# Side-chain requirements of a minibinder against an Actinomyces UPF0102 protein

The target was HMPREF0045_00209, a UPF0102 family protein from Actinomyces. Its binding site consisted mainly of strands bearing both hydrophobic and acidic side chains, flanked by loops.

Target sequence: MAAKQSPQDLGKRGEAIASRYLADQGWIELEHNWRPHAQGLRGEIDLVAIEPRGAASASLVFVEVKTRSSTRYGWPAEAVTHAKLHQLRLLVAAWFREHPGSWPPPRVDVISLLIGDVAQLRHHRAVEQ

The starting design was a helical minibinder of 83 residues: SLAELLAAFSDEYSPFFVRVFEVLIKRVEDYDPDGGPNSRRREYYLSILRQFADALQEYARRNGGVSPEARELVRRIQAVLEQ

The predicted pose of the binder on its target:
Amino acid sequence: MAAKQSPQDLGKRGEAIASRYLADQGWIELEHNWRPHAQGLRGEIDLVAIEPRGAASASLVFVEVKTRSSTRYGWPAEAVTHAKLHQLRLLVAAWFREHPGSWPPPRVDVISLLIGDVAQLRHHRAVEQ
Amino acid sequence: SLAELLAAFSDEYSPFFVRVFEVLIKRVEDYDPDGGPNSRRREYYLSILRQFADALQEYARRNGGVSPEARELVRRIQAVLEQ
Repeated sequence: MAAKQSPQDLGKRGEAIASRYLADQGWIELEHNWRPHAQGLRGEIDLVAIEPRGAASASLVFVEVKTRSSTRYGWPAEAVTHAKLHQLRLLVAAWFREHPGSWPPPRVDVISLLIGDVAQLRHHRAVEQ
Repeated sequence: SLAELLAAFSDEYSPFFVRVFEVLIKRVEDYDPDGGPNSRRREYYLSILRQFADALQEYARRNGGVSPEARELVRRIQAVLEQ
């Protein structure tokens, strides 16, 4: 019996595909499903990674992964909602509080996946600019 | 690529990269064998740390050494890899 995938299972598959995609491009994953230790802040950051940019530089990138099943439903929305962006900004601030030191300015990317018989991926860079 | 990024560490490596590899080392050190999904993540972090240590040791061979900070980082990475 072909079981319908739960939203949780689909999300985990999407995150695994996104992680592999970034690793194949030479990105270094720092965090996967990172949650702050600070009290009173909910949610998690799907991925935190370093993008190599050549010549002794790199970007620190916070990645939201959005996943949908079936190509018949079309792509997930490319933009995150205002509420999710606000939550993400709070989580990013918490990440910096837990990782003191010199870091480049954060960048937020979205990876959208449409998972059916094959997986299709779109990578939206710097969505908060 | 990763190799190009790691080669950029070779001179006056950025405090930023020290922070990056301290995070990676801590992920391996804090690994919980009962934690489930982290088992594949641990192998990933180990492979990145190994590639980095290899790149720094090759740089040291070609250039007669690395900074004391980079040398200490390599020692920490090697200790993690041998667990």

Binder helix 1 lay against target Ile28 and Pro52. Helix 2 covered target Leu30, Ile50, Trp103 and Pro104 and reached Glu31, while helix 3 met target Glu29 and His32. All structures and changes in binding described here came from computation, and none was checked by experiment. Each variant was made from the best design so far, the current lead, and its mutations were carried forward only if it improved on that lead.

## The acidic strand and the first helix

The first variant changed binder phenylalanine 17 to methionine, phenylalanine 21 to tyrosine and arginine 41 to lysine. Neither phenylalanine had a persistent target contact, whereas Arg41 formed a salt bridge with target Glu29 and a hydrogen bond with His32. Predicted affinity was lower. The complex could not be modelled reliably, so the cause remained unclear.

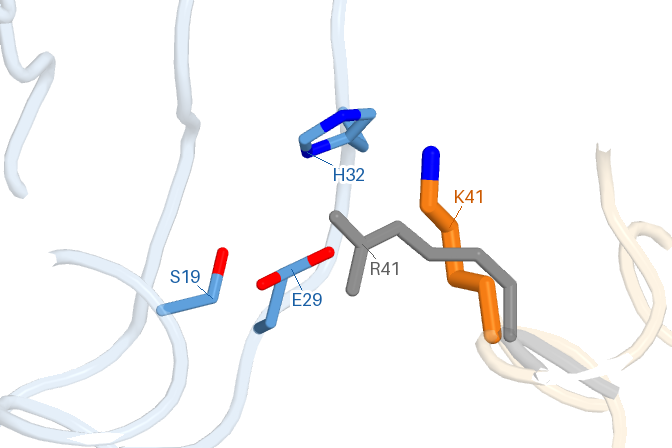
Arginine 41 to lysine, overlaid on the earlier pose, with the old side chain gray, the new one orange and target Ser19, Glu29 and His32 blue. Throughout, dashed lines are the polar contacts of just the one model drawn; a bond that most other predictions lack is treated as absent in the text.

Binder arginine 27, which formed a salt bridge with target Glu31, was next mutated to lysine. This gave a predicted gain, and the variant became the current lead. Lys27 kept the salt bridge and also rested against Glu31, suggesting that the smaller cation fitted this spot more closely.

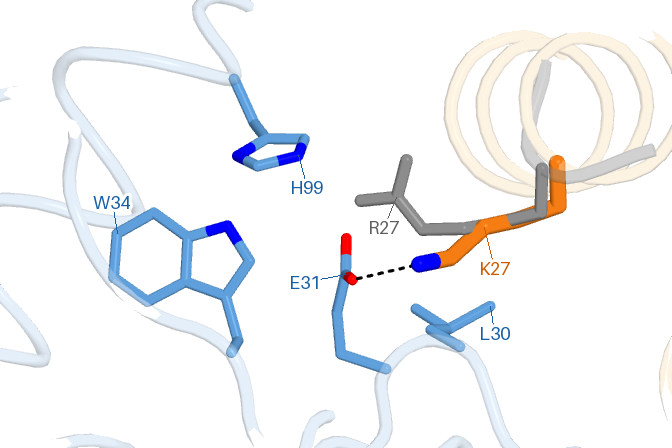
Arginine 27 to lysine, with target Leu30, Glu31, Trp34 and His99.

Alanine 8 to valine, valine 23 to threonine and lysine 27 to tyrosine altered binder residues that touched target Ala55, Leu30 and Glu31, respectively. The variant was expected to be a much weaker binder. No dependable placement emerged, and crowding near the target loop or loss of the positive charge remained only possible explanations.

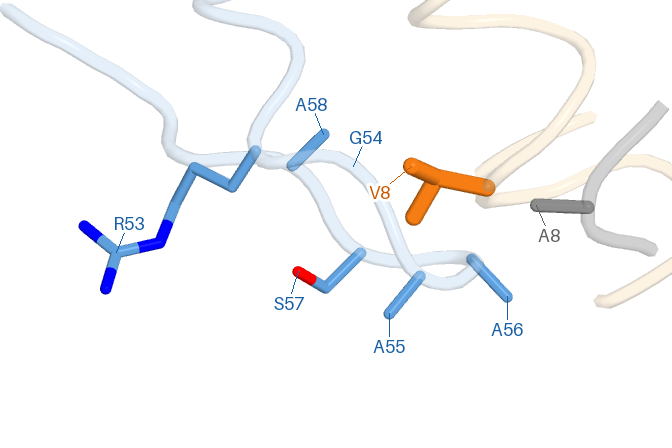
Alanine 8 to valine, overlaid on the earlier pose beside target Arg53 through Ala58.

In helix 1, leucine 2 to valine was paired with alanine 8 to glycine, at positions that lay against target Ile28 and Ala55. Predicted affinity was higher, and both mutations were kept. The smaller residues only grazed their former partners, but binder Ser1 gained a backbone hydrogen bond with target Gly26, binder Glu4 met target Pro52, and binder Tyr45 hydrogen-bonded to target Glu29. Less bulk may have let the binder settle differently.

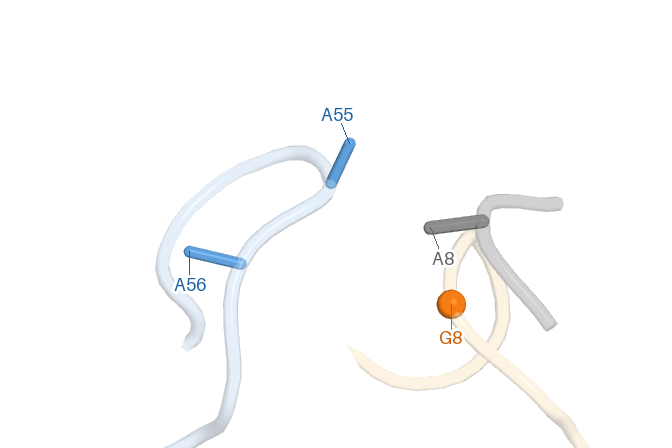
Alanine 8 to glycine, with target Ala55 and Ala56.

## The hydrophobic centre and its margins

Binder glutamate 4 to aspartate, valine 20 to isoleucine and leucine 24 to valine were made together. The original residues touched target Pro52, Ile50 and Leu30, respectively. Predicted affinity was essentially unchanged. Ile20 additionally reached target Trp103, but Val24 drew back from Leu30, and binder Leu5 lost target Ile28. Gains and losses may have cancelled.

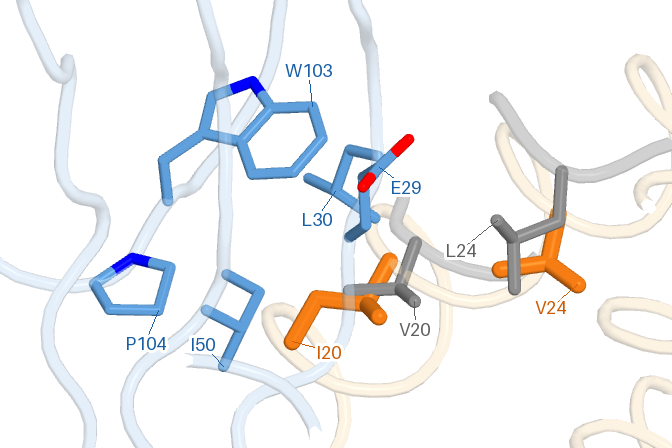
Valine 20 to isoleucine and leucine 24 to valine, with target Leu30, Ile50, Trp103 and Pro104.

Valine 23 to histidine replaced a binder residue that now rested on target Trp103. Neither a gain nor a loss was predicted. His23 hydrogen-bonded to target Glu31 and the backbone of Leu30, while binder Tyr45 lost its bond to target Glu29. The new bonds may only have repaid that loss and the cost of burying polar groups.

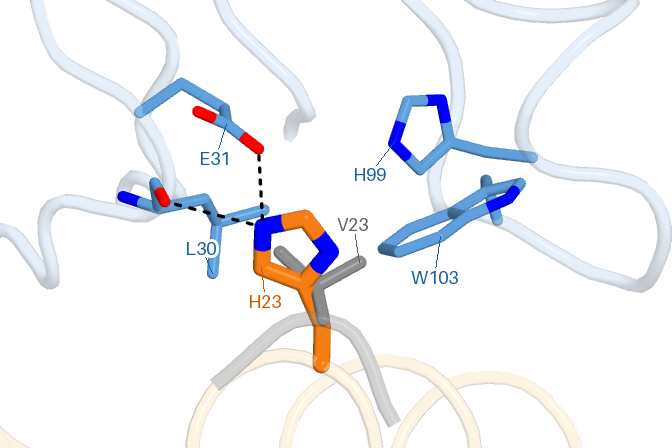
Valine 23 to histidine, with target Leu30, Glu31, His99 and Trp103.

On helix 3, isoleucine 48 to tryptophan enlarged a side chain that had only brushed target Ile28. The result was a predicted loss. Although the indole made fuller contact with Ile28, the contacts recently acquired by binder Ser1, Glu4 and Tyr45 disappeared, as though the large ring had shifted the binder.

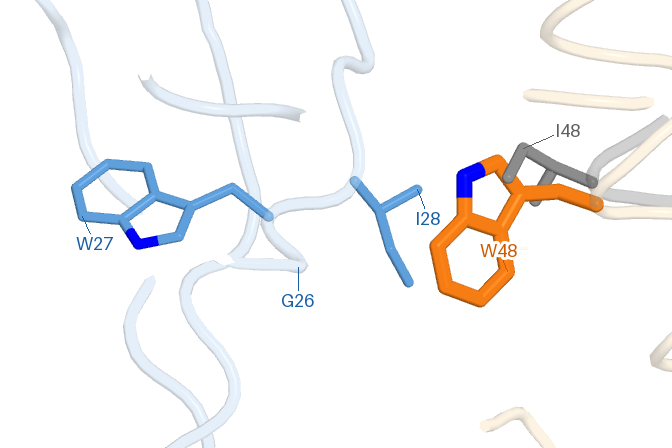
Isoleucine 48 to tryptophan, with target Gly26, Trp27 and Ile28.

Tyrosine 13 to leucine affected a binder loop residue with no lasting target contact. Predicted affinity stayed about level. Leucine likewise found no partner, consistent with a peripheral position.

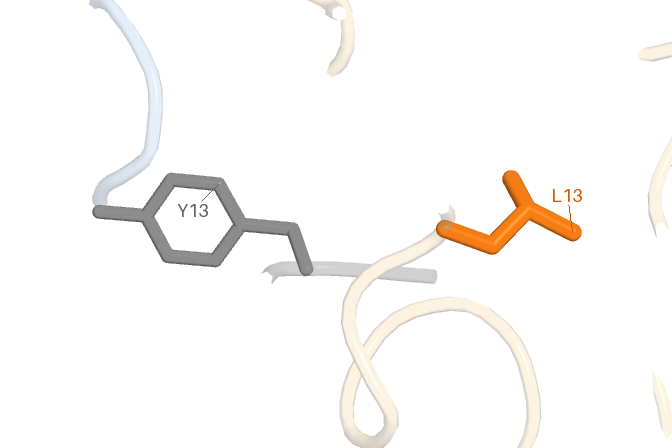
Tyrosine 13 to leucine, with the old binder overlaid on the new pose and no target residue near enough to draw.

Another variant combined alanine 7 to serine, valine 20 to isoleucine and valine 23 to histidine. Binder Ala7 had skimmed target Gly54, and the valines had touched target Ile50 and Trp103. The combination was expected to be a stronger binder and became the current lead. Ile20 spanned target Ile50, Trp103 and Pro104, while His23 hydrogen-bonded to target Leu30 and Glu31 and also touched Trp103. Binder Tyr45 moved its hydrogen bond to the target Leu30 backbone. Neither Ile20 nor His23 had helped in its earlier setting, so they may have cooperated, although a contribution from the still marginal Ser7 could not be excluded.

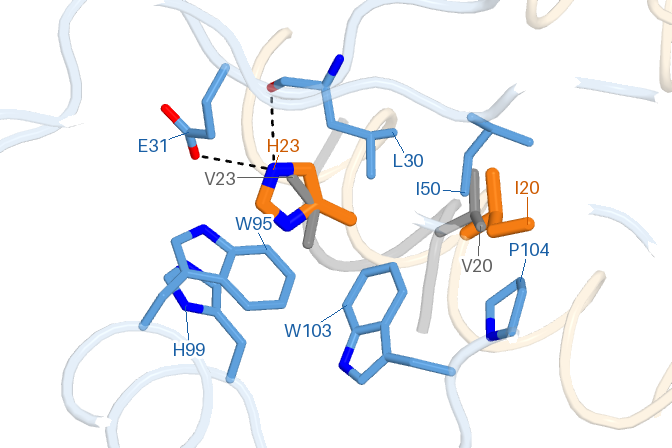
Valine 23 to histidine and valine 20 to isoleucine, with target Leu30, Glu31, Ile50, Trp103 and Pro104.

## The flanking loops and the charged contacts

Binder phenylalanine 16, which lay along target Ser102, Trp103 and Pro104, was mutated to proline. Little change in affinity was predicted. Proline touched the same residues, implying that this loop did not require an aromatic partner.

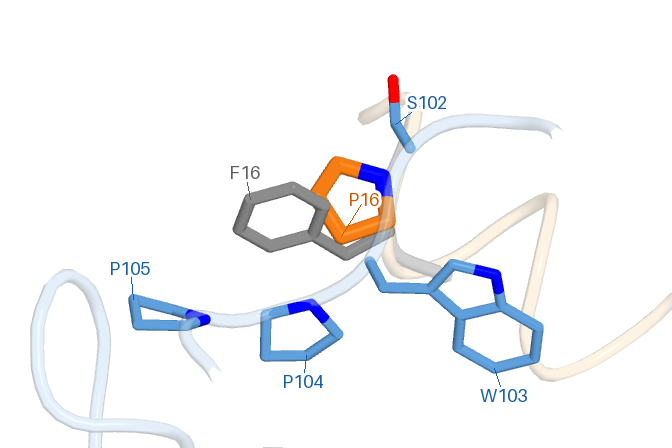
Phenylalanine 16 to proline, with target Ser102 through Pro105.

Histidine 23 to lysine and lysine 27 to arginine changed binder residues that both engaged target Glu31, with His23 also contacting Leu30 and Trp103. Predicted affinity was far lower. Both new residues formed salt bridges with Glu31, yet position 23 left target Trp103, and binder Ile20 lost Trp103 and Pro104. Extra charge pairing apparently could not replace that hydrophobic contact.

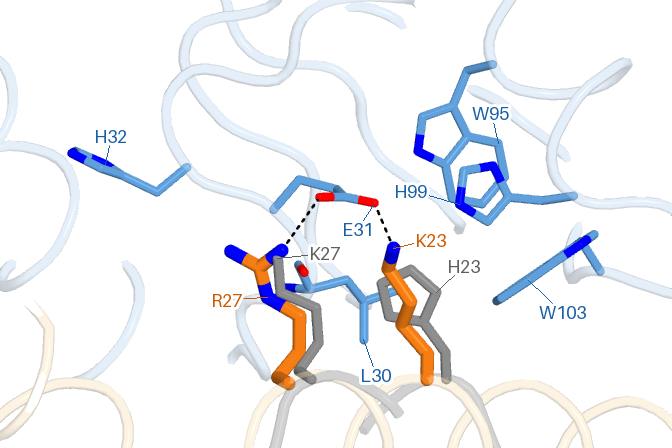
Histidine 23 to lysine and lysine 27 to arginine, with target Leu30, Glu31, His99 and Trp103.

Valine 2 to threonine, leucine 5 to phenylalanine and arginine 19 to threonine followed. Binder Val2 had grazed target Ile28, and Leu5 had touched target Pro52. Binder Arg19 had lain along target His99, Ser102 and Trp103, hydrogen-bonding to the Pro100 backbone. The variant was expected to bind about as well as the current lead. Phe5 spread across target Ile28, Pro52 and Ala56 through Ala58, and the threonines bonded to the target backbone at Gly26 and Ser102. Contacts lost by binder Ser1 and Glu4 may have offset these additions.

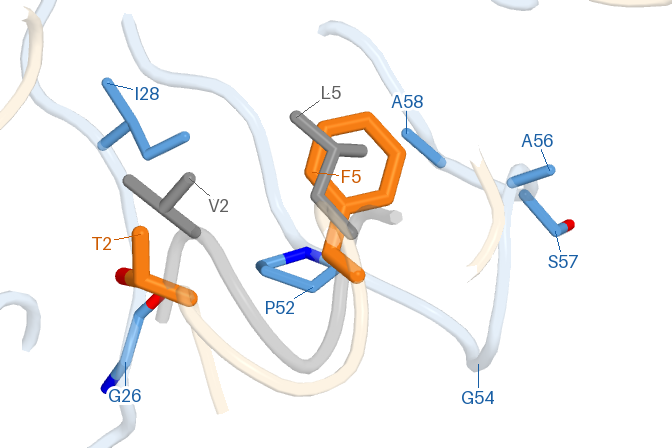
Leucine 5 to phenylalanine and valine 2 to threonine, with target Gly26, Ile28, Pro52 and Ala56 through Ala58.

Glutamate 4 to glutamine, lysine 27 to methionine and arginine 41 to tyrosine neutralized a binder residue beside target Pro52 and the salt-bridge partners of target Glu31 and Glu29. Predicted affinity held roughly steady. The salt bridges vanished, but the new side chains still touched target Pro52, Glu31 and His32, suggesting that these ion pairs were not indispensable.

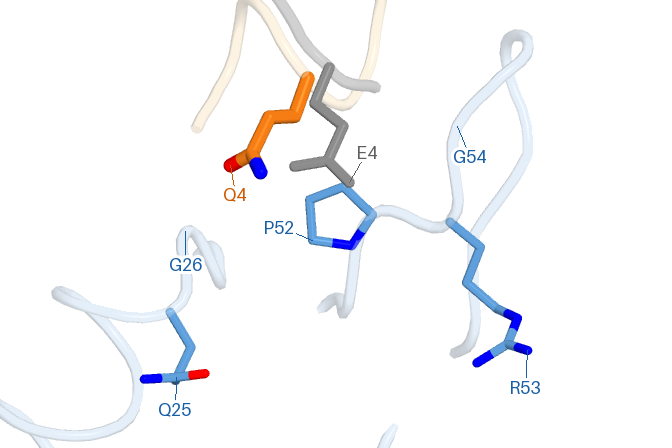
Glutamate 4 to glutamine, with target Gln25, Gly26 and Pro52 through Gly54.

## The rim and the face of the second helix

Tyrosine 13 to asparagine, phenylalanine 16 to proline and tyrosine 44 to alanine were then combined. Binder Tyr13 had no regular partner, Phe16 lay on the target loop around Trp103, and Tyr44 touched target Glu29 and bonded to its backbone. A predicted gain made this the current lead. Asn13 lightly touched target Ala56, Pro16 met target Ser102 and Pro104, and Ala44 made no stable contact. Binder Tyr45 took over the bond to the Glu29 backbone, perhaps because its smaller neighbour left room, but no single mutation could be credited.

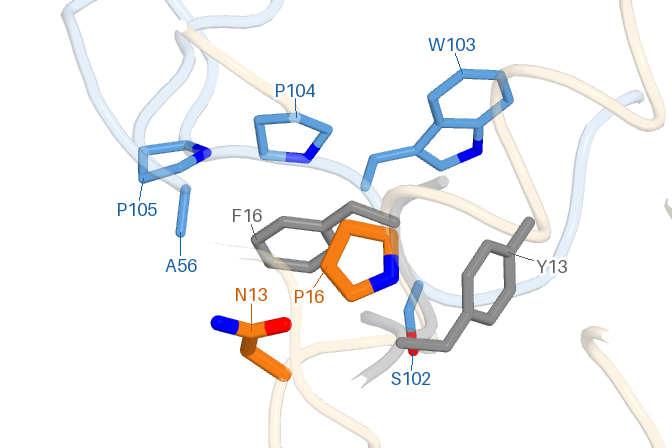
Phenylalanine 16 to proline and tyrosine 13 to asparagine, with target Ala56 and Ser102 through Pro105.

The next variant carried glutamate 4 to aspartate, isoleucine 20 to valine and arginine 42 to leucine. Binder Glu4 had touched target Gly54, Ile20 had covered target Ile50, Trp103 and Pro104, and Arg42 had no consistent partner. Predicted affinity was lower. Val20 kept the same neighbours, but Asp4 made only glancing contacts and binder Tyr45 lost its backbone bond. The shorter side chains may have loosened the fit.

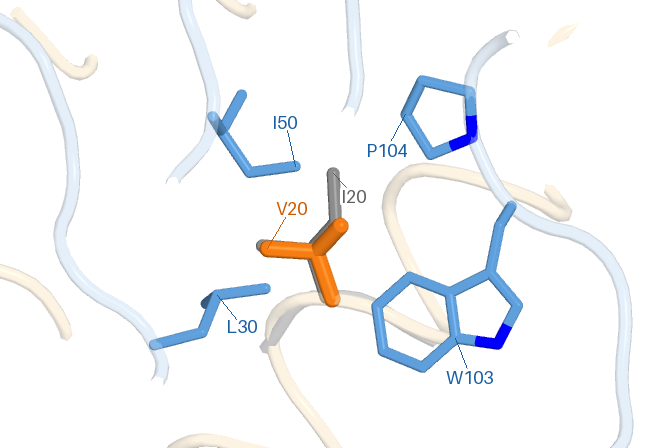
Isoleucine 20 to valine, with target Leu30, Ile50, Trp103 and Pro104.

Binder glutamate 29 to aspartate, alanine 44 to tyrosine and leucine 73 to methionine all involved residues without sustained target contacts. The prediction showed no clear change in affinity. Tyr44 regained its bond to the backbone of target Glu29 as binder Tyr45 lost it, suggesting that the tyrosines substituted for each other.

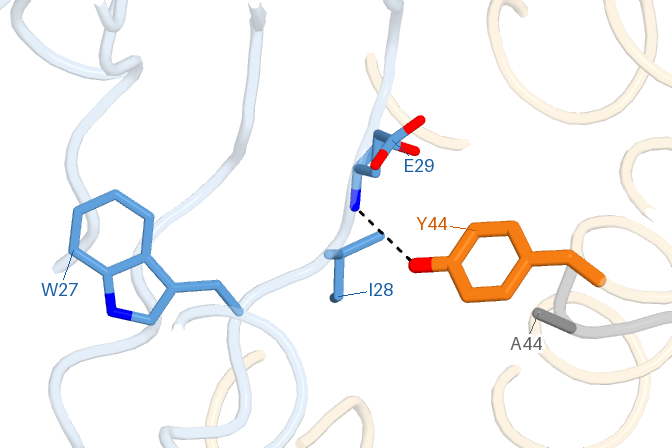
Alanine 44 to tyrosine, with target Trp27, Ile28 and Glu29.

Serine 1 to tryptophan, leucine 5 to histidine and lysine 27 to tyrosine were introduced together. Binder Ser1 had brushed target Pro52, Leu5 had nestled against target Pro52, Ala56 and Ser57, and Lys27 had paired with target Glu31. A large loss was predicted, and the binding arrangement was uncertain. Tyr27 had also appeared in an earlier variant with this outcome, which made it a suspect, although it was never tested alone.

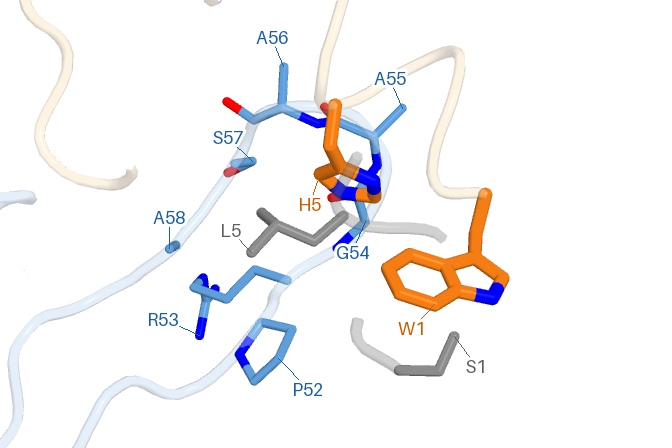
Leucine 5 to histidine and serine 1 to tryptophan, overlaid on the earlier pose beside target Pro52 through Ala58.

Isoleucine 20 to valine was also paired with aspartate 32 to arginine. Binder Ile20 had contacted target Ile50, Trp103 and Pro104, whereas Asp32 sat in a binder loop with no stable target partner. This variant was expected to be a far weaker binder. Val20 retained its partners and binder Pro16 lost target Ser102, too small a change to explain the result. Arg32 may have acted through the binder's loop structure or net charge.

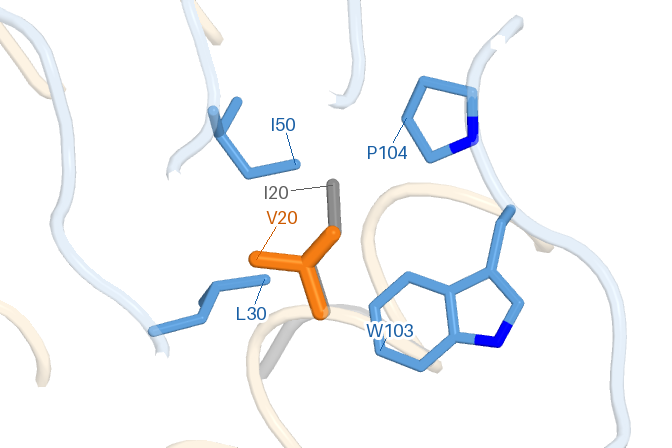
Isoleucine 20 to valine, beside target Leu30, Ile50, Trp103 and Pro104.

## The interface as a whole

The best design was the lead established by the Asn13, Pro16 and Ala44 variant, which also retained Val2, Ser7, Gly8, Ile20, His23 and Lys27. Its interface was modelled with confidence, and its predicted affinity was far higher than that of the starting design.

Final sequence: SVAELLSGFSDENSPPFVRIFEHLIKKVEDYDPDGGPNSRRREAYLSILRQFADALQEYARRNGGVSPEARELVRRIQAVLEQ

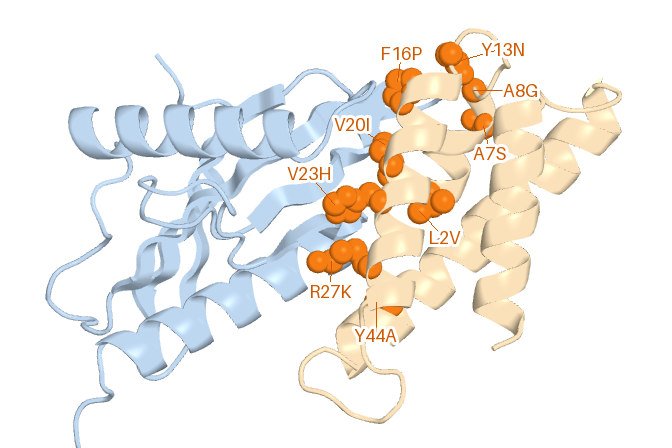
The final complex, with the target pale blue, the binder pale orange and side chains that differ from the start as orange spheres.

The predictions favored an interface centred on binder helix 2. Isoleucine at position 20 covered target Ile50, Trp103 and Pro104, and leucine at 24 covered target Ile28 and Leu30. Histidine at 23 joined contact with target Trp103 to hydrogen bonds with the strand. Lysine was preferred to arginine at 27, although methionine was tolerated in one combination, and either proline or phenylalanine served at 16.

Around this centre, the predictions favored small residues at binder positions 2 and 8, taken together, and a hydrophobic side chain at 5 against target Pro52. On helix 3, Tyr45 bonded to the target backbone and Arg41 met target Glu29 and His32. Tryptophan at binder position 48 was disfavored on its own. Tyrosine at 27, Lys23 with Arg27, and a return to valine at 20 were disfavored in combinations, so their individual effects were less certain. Overall, a close fit over the hydrophobic centre appeared to matter more for predicted affinity than added bulk or salt bridges.